Side-chain changes in a nanobody designed against a Clostridium nuclease-domain protein

A binder at this site had to cover hydrophobic side chains on a helix and nearby strands while also accommodating loops that mix acidic, basic and amide groups. The target was a Phage-Barnase-EndoU-ColicinE5/D-RelE like nuclease 3 domain-containing protein from Clostridium, possibly a single domain of it, and the binder was a 113-residue nanobody. All structures and effects described here were computed, and none was measured.

Target sequence: MLIKDYTEDQIKGLIKIIKDCVCDARYTISLDDNKIENLQFIEEYNINENKRIDILYNIEYTDFCYGLKNMKDGILKNDLYVFCPKRELYNIQGKKELIDIYLKFSIIRNECEEYKVIVSLHKRNKPITYIFRHGTQKLEKEG

Starting nanobody: QVQLVESGGGLVQPGRSLRLSCAASGYNISNFFMAWYRQAPGKQRELVASIFFGEYPTYADSVKGRFTISRDNGKNTVYLQMNSLKPEDTAVYYCNVIGLSYWGQGTQVTVSS

Here is the predicted structure of the unmutated complex.
Amino acid sequence: MLIKDYTEDQIKGLIKIIKDCVCDARYTISLDDNKIENLQFIEEYNINENKRIDILYNIEYTDFCYGLKNMKDGILKNDLYVFCPKRELYNIQGKKELIDIYLKFSIIRNECEEYKVIVSLHKRNKPITYIFRHGTQKLEKEG
Amino acid sequence: QVQLVESGGGLVQPGRSLRLSCAASGYNISNFFMAWYRQAPGKQRELVASIFFGEYPTYADSVKGRFTISRDNGKNTVYLQMNSLKPEDTAVYYCNVIGLSYWGQGTQVTVSS
């Protein structure tokens, strides 16, 4: 279930948490639901830790797409947050490509009140919309 | 079961204060965007304030500077401190997780002279 009823300020706050976690190495890459796509993306573009940090640290609120509600057997799980930034990446053949990267974040707060971020990332494989770029699918960045 | 119970509403004179409470059970509020909404008669429900992880409050322009959202994770409770109340603040106030379609009964706030 998609959640689009976020304000700009709410998403800017979310990004602050994500970037702080990335900066402090309090994040992990999830391979759960999309592990084939994640592994293919990492392999195709040699996505090492420095590239992951660069991708994640430079997200903007205008990259935000939607939240995902996660309800299982009447239990509300942590929401997921989707961004889809565009990045220039070099493939394994050394050619530069402009890639839409699907980023899905889960944020948890441990018993020590530290935030940790779990991120799934892969090449965008379906149409996507941006709630702070109303009516566009990233055409503004190209035009 | 997941439950949200709003309380603390009442009838007050303009300029006075009220503190609303939202007690949650069945889930841990610390990992969600929690929000207060209000609905006046004949109007759509509107977002009033939100808070994420206790650190990032946001407010509608109409209440900024007068209302403060906060939470106590140990009590799994969200609060809305409403100062300098105006007749325009009259509404039923609801608390919820952003994007959750279930709503509690709300708590009535009436500001009149």

Residues were numbered sequentially along each chain, without an antibody numbering scheme. Every change was made in the nanobody, and each mutant was compared with the template, meaning the best design up to that point.

(1) F32K altered CDR1, where Phe32 lay against the target loop formed by Leu76, Lys77, Asn78 and Asp79. The mutant scored below the template and was set aside. No reliable model of the complex emerged, so the lysine's contacts were unknown. The loop may prefer the broad face of a ring to a flexible, charged chain.

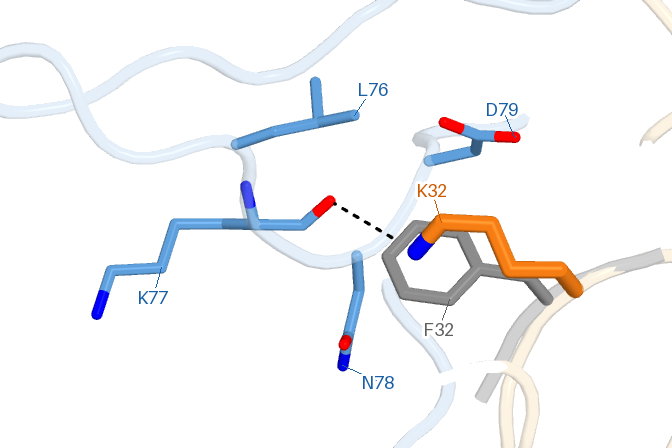
The F32K site with target Leu76, Lys77, Asn78 and Asp79, showing the old side chain in gray, the new one in orange and target residues in blue. Only one of the repeated predictions is pictured each time, with dashes for its possible hydrogen bonds; some don't hold up in repeat predictions, and the text doesn't count them.

(2) F33W enlarged the next CDR1 residue, which contacted target Tyr6, Gln10 and Tyr81. The calculation disfavored this change. Tryptophan kept the same partners, but binder Tyr27 lost contact with target Leu76, and binder Phe53 with target Ile17. The larger ring probably shifted the nanobody at the expense of packing elsewhere.

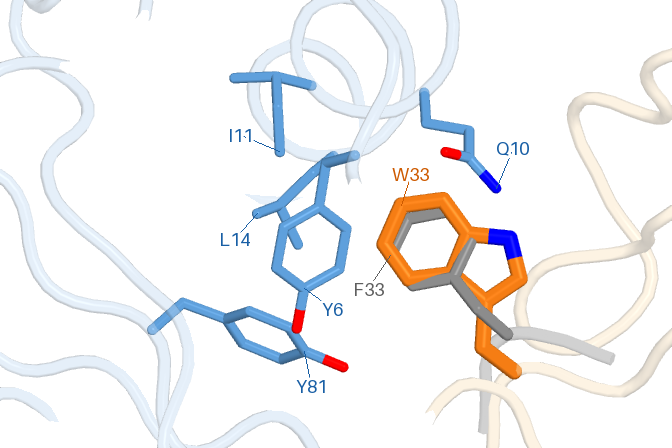
F33W among target Tyr6, Gln10, Ile11, Leu14 and Tyr81.

(3) L100R replaced a CDR3 leucine that only grazed target Lys69 and Met71. This mutant was predicted to bind more tightly and became the template. Arg100 formed a salt bridge with target Asp79 and rested against Lys69. The ion pair apparently outweighed both the nearby like charge of Lys69 and the loss of two interactions: binder Val97 packing with target Leu76, and the backbone hydrogen bond from binder Ile98 to Lys69.

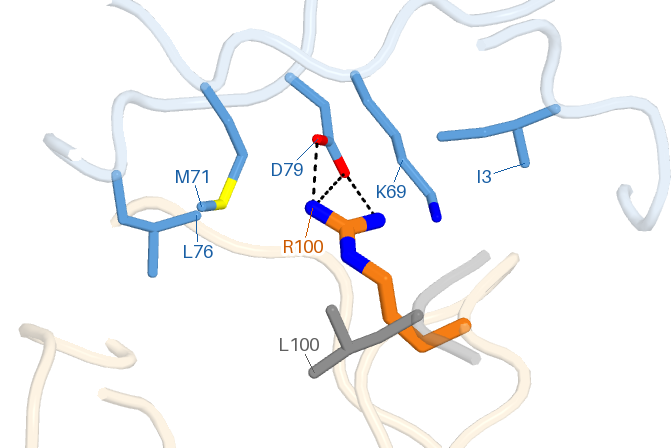
L100R near target Ile3, Lys69, Met71, Leu76 and Asp79.

(4) F53L concerned CDR2, where Phe53 contacted target Ile107 and Tyr115 and its backbone hydrogen-bonded to Arg109 and Tyr115. The result was a predicted gain, and the change was carried forward. Leucine preserved these interactions and also reached target Ile17, a contact the start had made but the template lacked. A smaller, branched side chain may fit better between the helix and the strands.

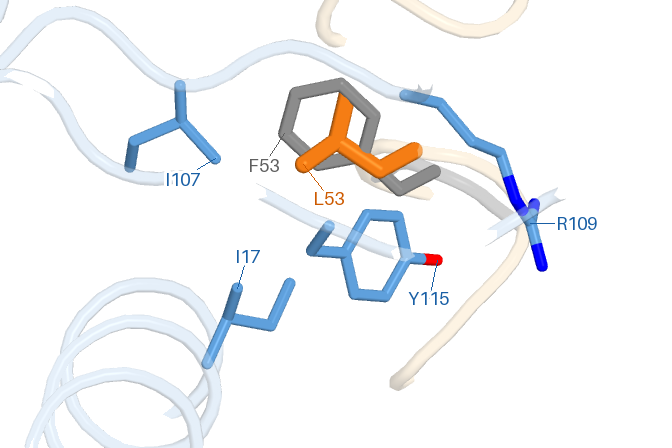
F53L with target Ile17, Ile107, Arg109 and Tyr115.

(5) S50T added a methyl group to CDR2 Ser50, which touched target Gln10 and hydrogen-bonded to it. The mutant scored far below the template. Threonine retained both interactions, while binder Asn31 lost a contact with target Ile108. These differences hardly explained so large an effect, although the methyl group may have crowded a tight space.

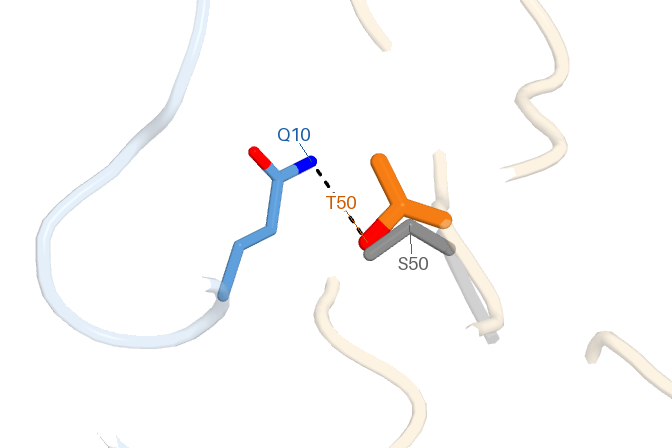
S50T beside target Gln10.

(6) F33W was made again, now in the template carrying L100R+F53L, where Phe33 still met target Tyr6, Gln10 and Tyr81. This time the predicted loss was large. Tryptophan held those contacts and additionally reached target Leu14, so the contacts alone did not account for the result. As before, the ring may have been too bulky for the space.

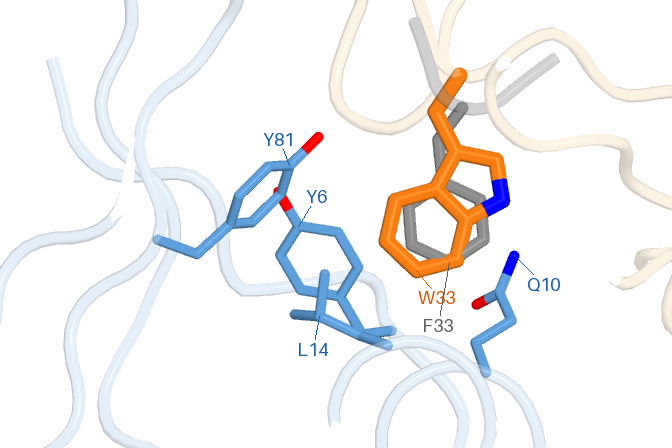
F33W with target Tyr6, Gln10, Leu14 and Tyr81.

(7) R100I put a branched hydrocarbon in place of the arginine that paired with target Asp79 and lay along Lys69. Binding was predicted to be weaker. Isoleucine only brushed target Lys69 and Leu76, and binder Tyr27 lost its contact with Leu76. Binder Ile98 recovered its backbone hydrogen bond to Lys69, but this apparently could not replace the salt bridge.

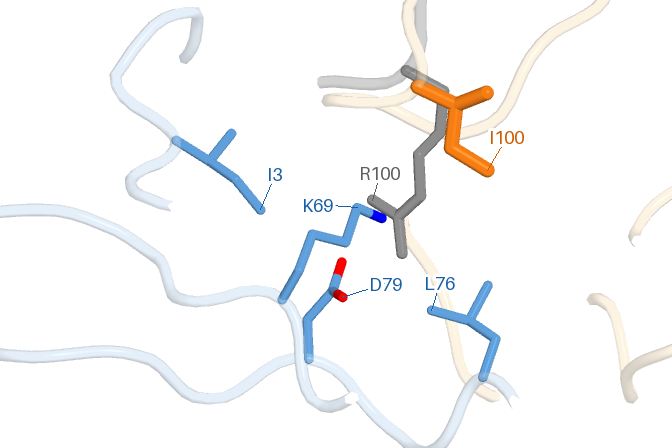
R100I near target Ile3, Lys69, Leu76 and Asp79.

(8) S50G removed the serine side chain that hydrogen-bonded to target Gln10. The change was disfavored by the calculation. Glycine made almost no contact with Gln10, binder Asn31 separated from target Ile108, and binder Leu53 lost its backbone hydrogen bond to target Arg109. Taken with the threonine mutant, this suggested that the position needed a hydroxyl group with no added bulk.

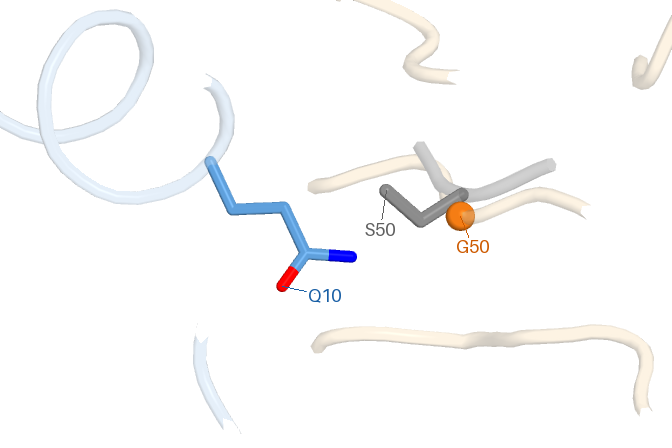
S50G next to target Gln10.

(9) Y56Q exchanged a CDR2 tyrosine that lay across Gly13, Lys16 and Ile17 of the target helix and, in this template, hydrogen-bonded to Asp20. The mutant scored about level with the template, so tyrosine was retained. Glutamine still touched Gly13 and Lys16 but gave up Ile17 and Asp20. Those interactions therefore seemed to contribute little overall.

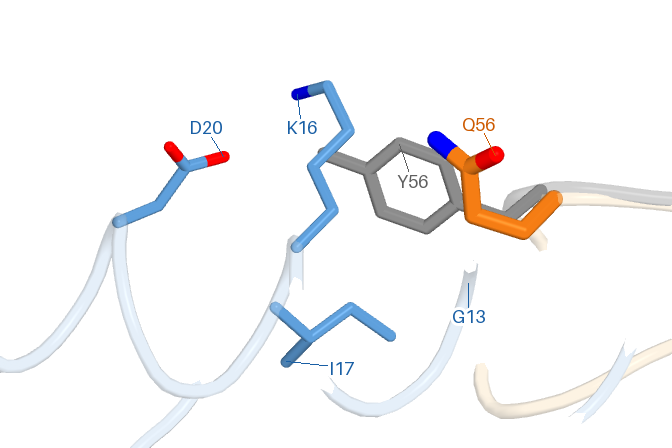
Y56Q with target Gly13, Lys16, Ile17 and Asp20.

(10) F52I reduced the size of CDR2 Phe52, which contacted target Leu14, Ile17, Tyr81 and Ile107. The calculation favored this mutant, and it became the template. Isoleucine touched only Gln10 and Leu14, while binder Phe33 gained a contact with Leu14. Removing the ring may have let Phe33 settle closer to the helix, improving the fit even though position 52 itself covered less of the target.

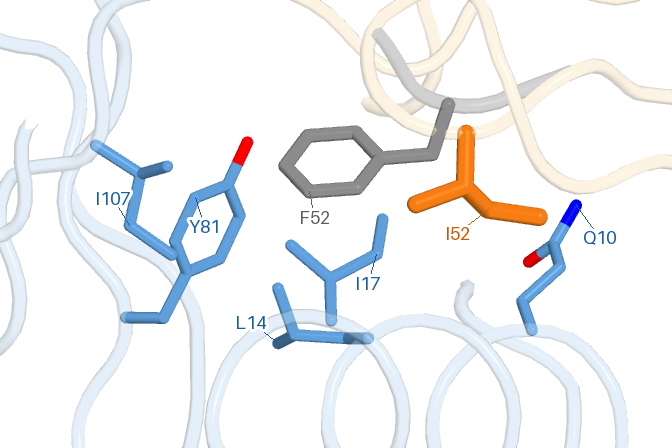
F52I among target Gln10, Leu14, Ile17, Tyr81 and Ile107.

(11) F32Y added a hydroxyl group to the CDR1 ring, which now rested on target Lys77, Asn78 and Asp79. Predicted binding was essentially unchanged, and Phe32 stayed. Tyrosine remained against Asn78 and Asp79 and exchanged packing with Lys77 for a hydrogen bond to its backbone. The new bond may only have repaid the cost of taking the hydroxyl out of water.

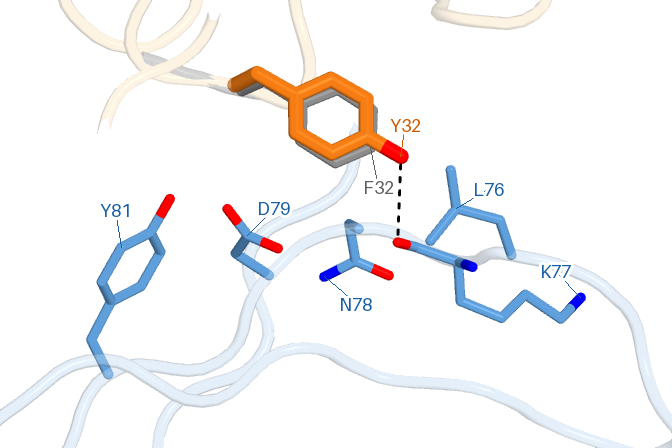
F32Y with target Leu76, Lys77, Asn78, Asp79 and Tyr81.

(12) I98V shortened CDR3 Ile98, which touched target Asp5 and Tyr6. The calculation showed no clear preference, and the template was kept. Valine reached the same residues, suggesting that the extra carbon of isoleucine added little.

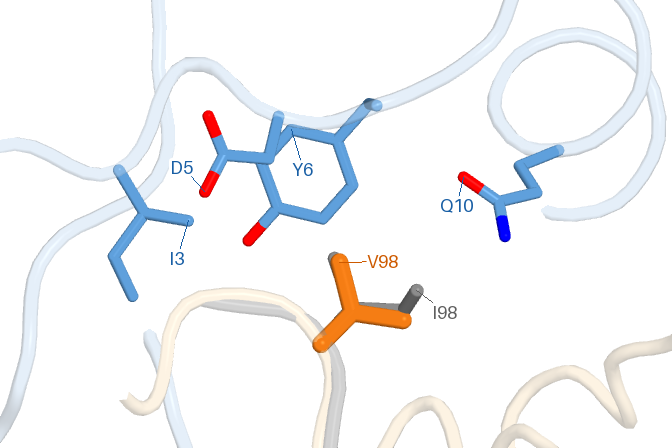
I98V near target Ile3, Asp5, Tyr6 and Gln10.

(13) R100L restored the original leucine in place of the arginine that contacted target Asp79 and Lys69. The reversion scored below the template. Leucine lay against Lys69, binder Val2 reached target Leu76, and binder Ile98 regained its backbone hydrogen bond to Lys69 while losing target Asp5. Neither these gains nor relief from the like charge compensated, which again pointed to the value of the Asp79 salt bridge.

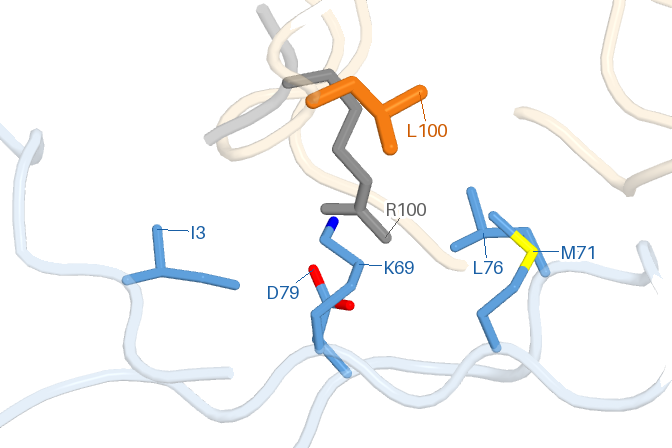
R100L with target Ile3, Lys69, Met71, Leu76 and Asp79.

(14) F33Y placed a hydroxyl group on the CDR1 ring that sat among target Tyr6, Gln10, Leu14 and Tyr81. The mutant was predicted to bind much more weakly. Its position on the target could not be modelled with confidence, leaving the cause uncertain. Since tryptophan was also disfavored, this largely hydrophobic space may have had no room for anything larger than phenylalanine.

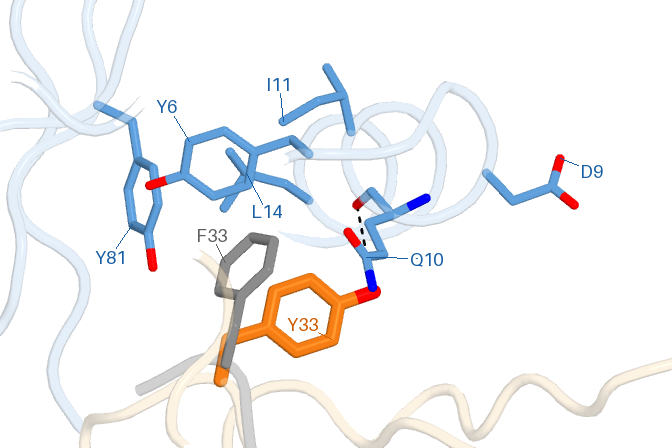
F33Y among target Tyr6, Asp9, Gln10, Ile11, Leu14 and Tyr81.

(15) I98Y introduced an aromatic side chain where Ile98 met target Asp5 and Tyr6. A predicted loss followed. Tyrosine kept both contacts, reached target Gln10, and hydrogen-bonded to Gln10 and the Asp5 backbone; the backbone of binder Gly99 also bonded to target Lys69. The added contacts did not explain the outcome, though fitting a large ring here may have carried a cost in strain or desolvation.

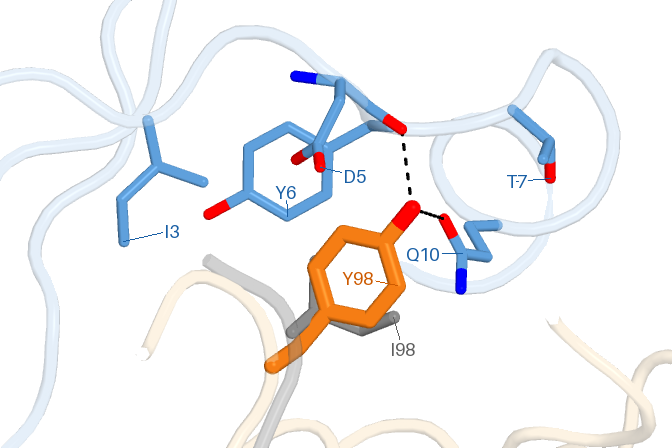
I98Y with target Ile3, Asp5, Tyr6, Thr7 and Gln10.

(16) G99W added a large side chain to CDR3 Gly99, which had only glancing contact with target Ile3, Asp5 and Lys69. This mutant scored below the template. Tryptophan packed against Ile3, Lys69, Leu76 and Asp79 and hydrogen-bonded to Asp79, but binder Ile98 lost target Asp5, and binder Arg100 moved away from Lys69. The ring probably made its contacts by displacing its neighbors, and the loop may also have relied on the flexibility of glycine.

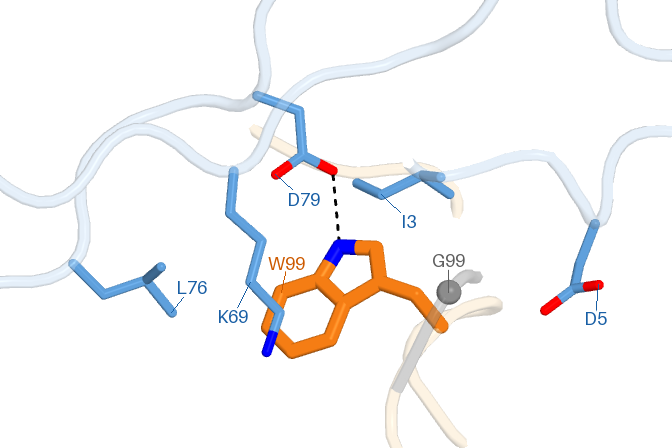
G99W among target Ile3, Asp5, Lys69, Leu76 and Asp79.

(17) I98R brought a positive charge to the CDR3 position that touched target Asp5 and Tyr6. The calculation strongly disfavored it. No dependable binding pose was found, so a salt bridge with Asp5 could not be assessed. With valine tolerated and tyrosine disfavored, the position appeared to suit a compact, nonpolar residue.

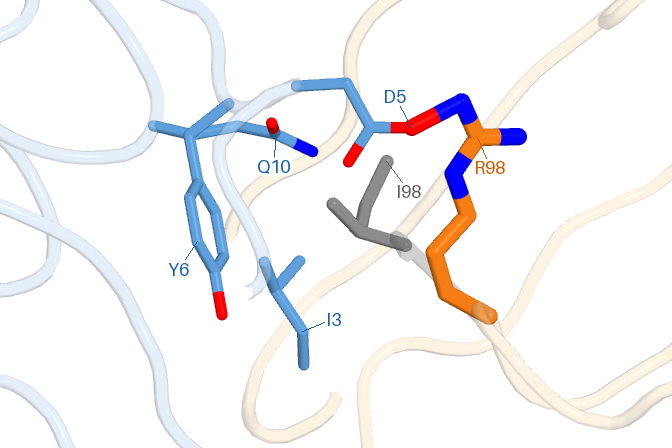
I98R near target Ile3, Asp5, Tyr6 and Gln10.

The best design overall carried F52I+F53L+L100R. It was predicted to bind much more tightly than the start, and its interface was modelled with confidence.

Final nanobody: QVQLVESGGGLVQPGRSLRLSCAASGYNISNFFMAWYRQAPGKQRELVASIILGEYPTYADSVKGRFTISRDNGKNTVYLQMNSLKPEDTAVYYCNVIGRSYWGQGTQVTVSS

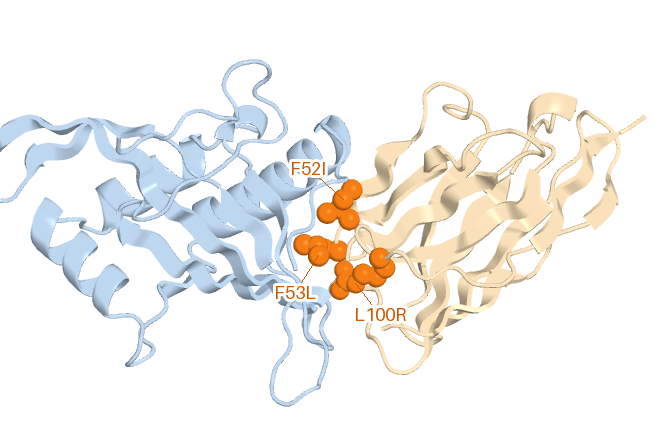
The final complex, with the target in pale blue, the nanobody in pale orange and the side chains that differ from the start as orange spheres.

For this target, the predictions favored close fit over added bulk. The core of the interface placed binder Phe33 among target Tyr6, Gln10, Leu14 and Tyr81, with binder Ser50 hydrogen-bonded to Gln10. Branched aliphatic residues were preferred to phenylalanine at binder positions 52 and 53, with isoleucine against target Gln10 and Leu14, and leucine against Ile17, Ile107 and Tyr115. At binder position 100, arginine paired with target Asp79 was favored over leucine or isoleucine, despite the nearby Lys69.

Other binder positions allowed some latitude: phenylalanine or tyrosine at 32 against the target's Lys77 to Asp79 loop, tyrosine or glutamine at 56 over the helix, and isoleucine or valine at 98 against Asp5 and Tyr6. The predictions argued against larger rings at 33, adding to or removing the serine side chain at 50, lysine at 32, tyrosine or arginine at 98, and tryptophan at 99. Extra contacts alone were a poor guide to predicted binding.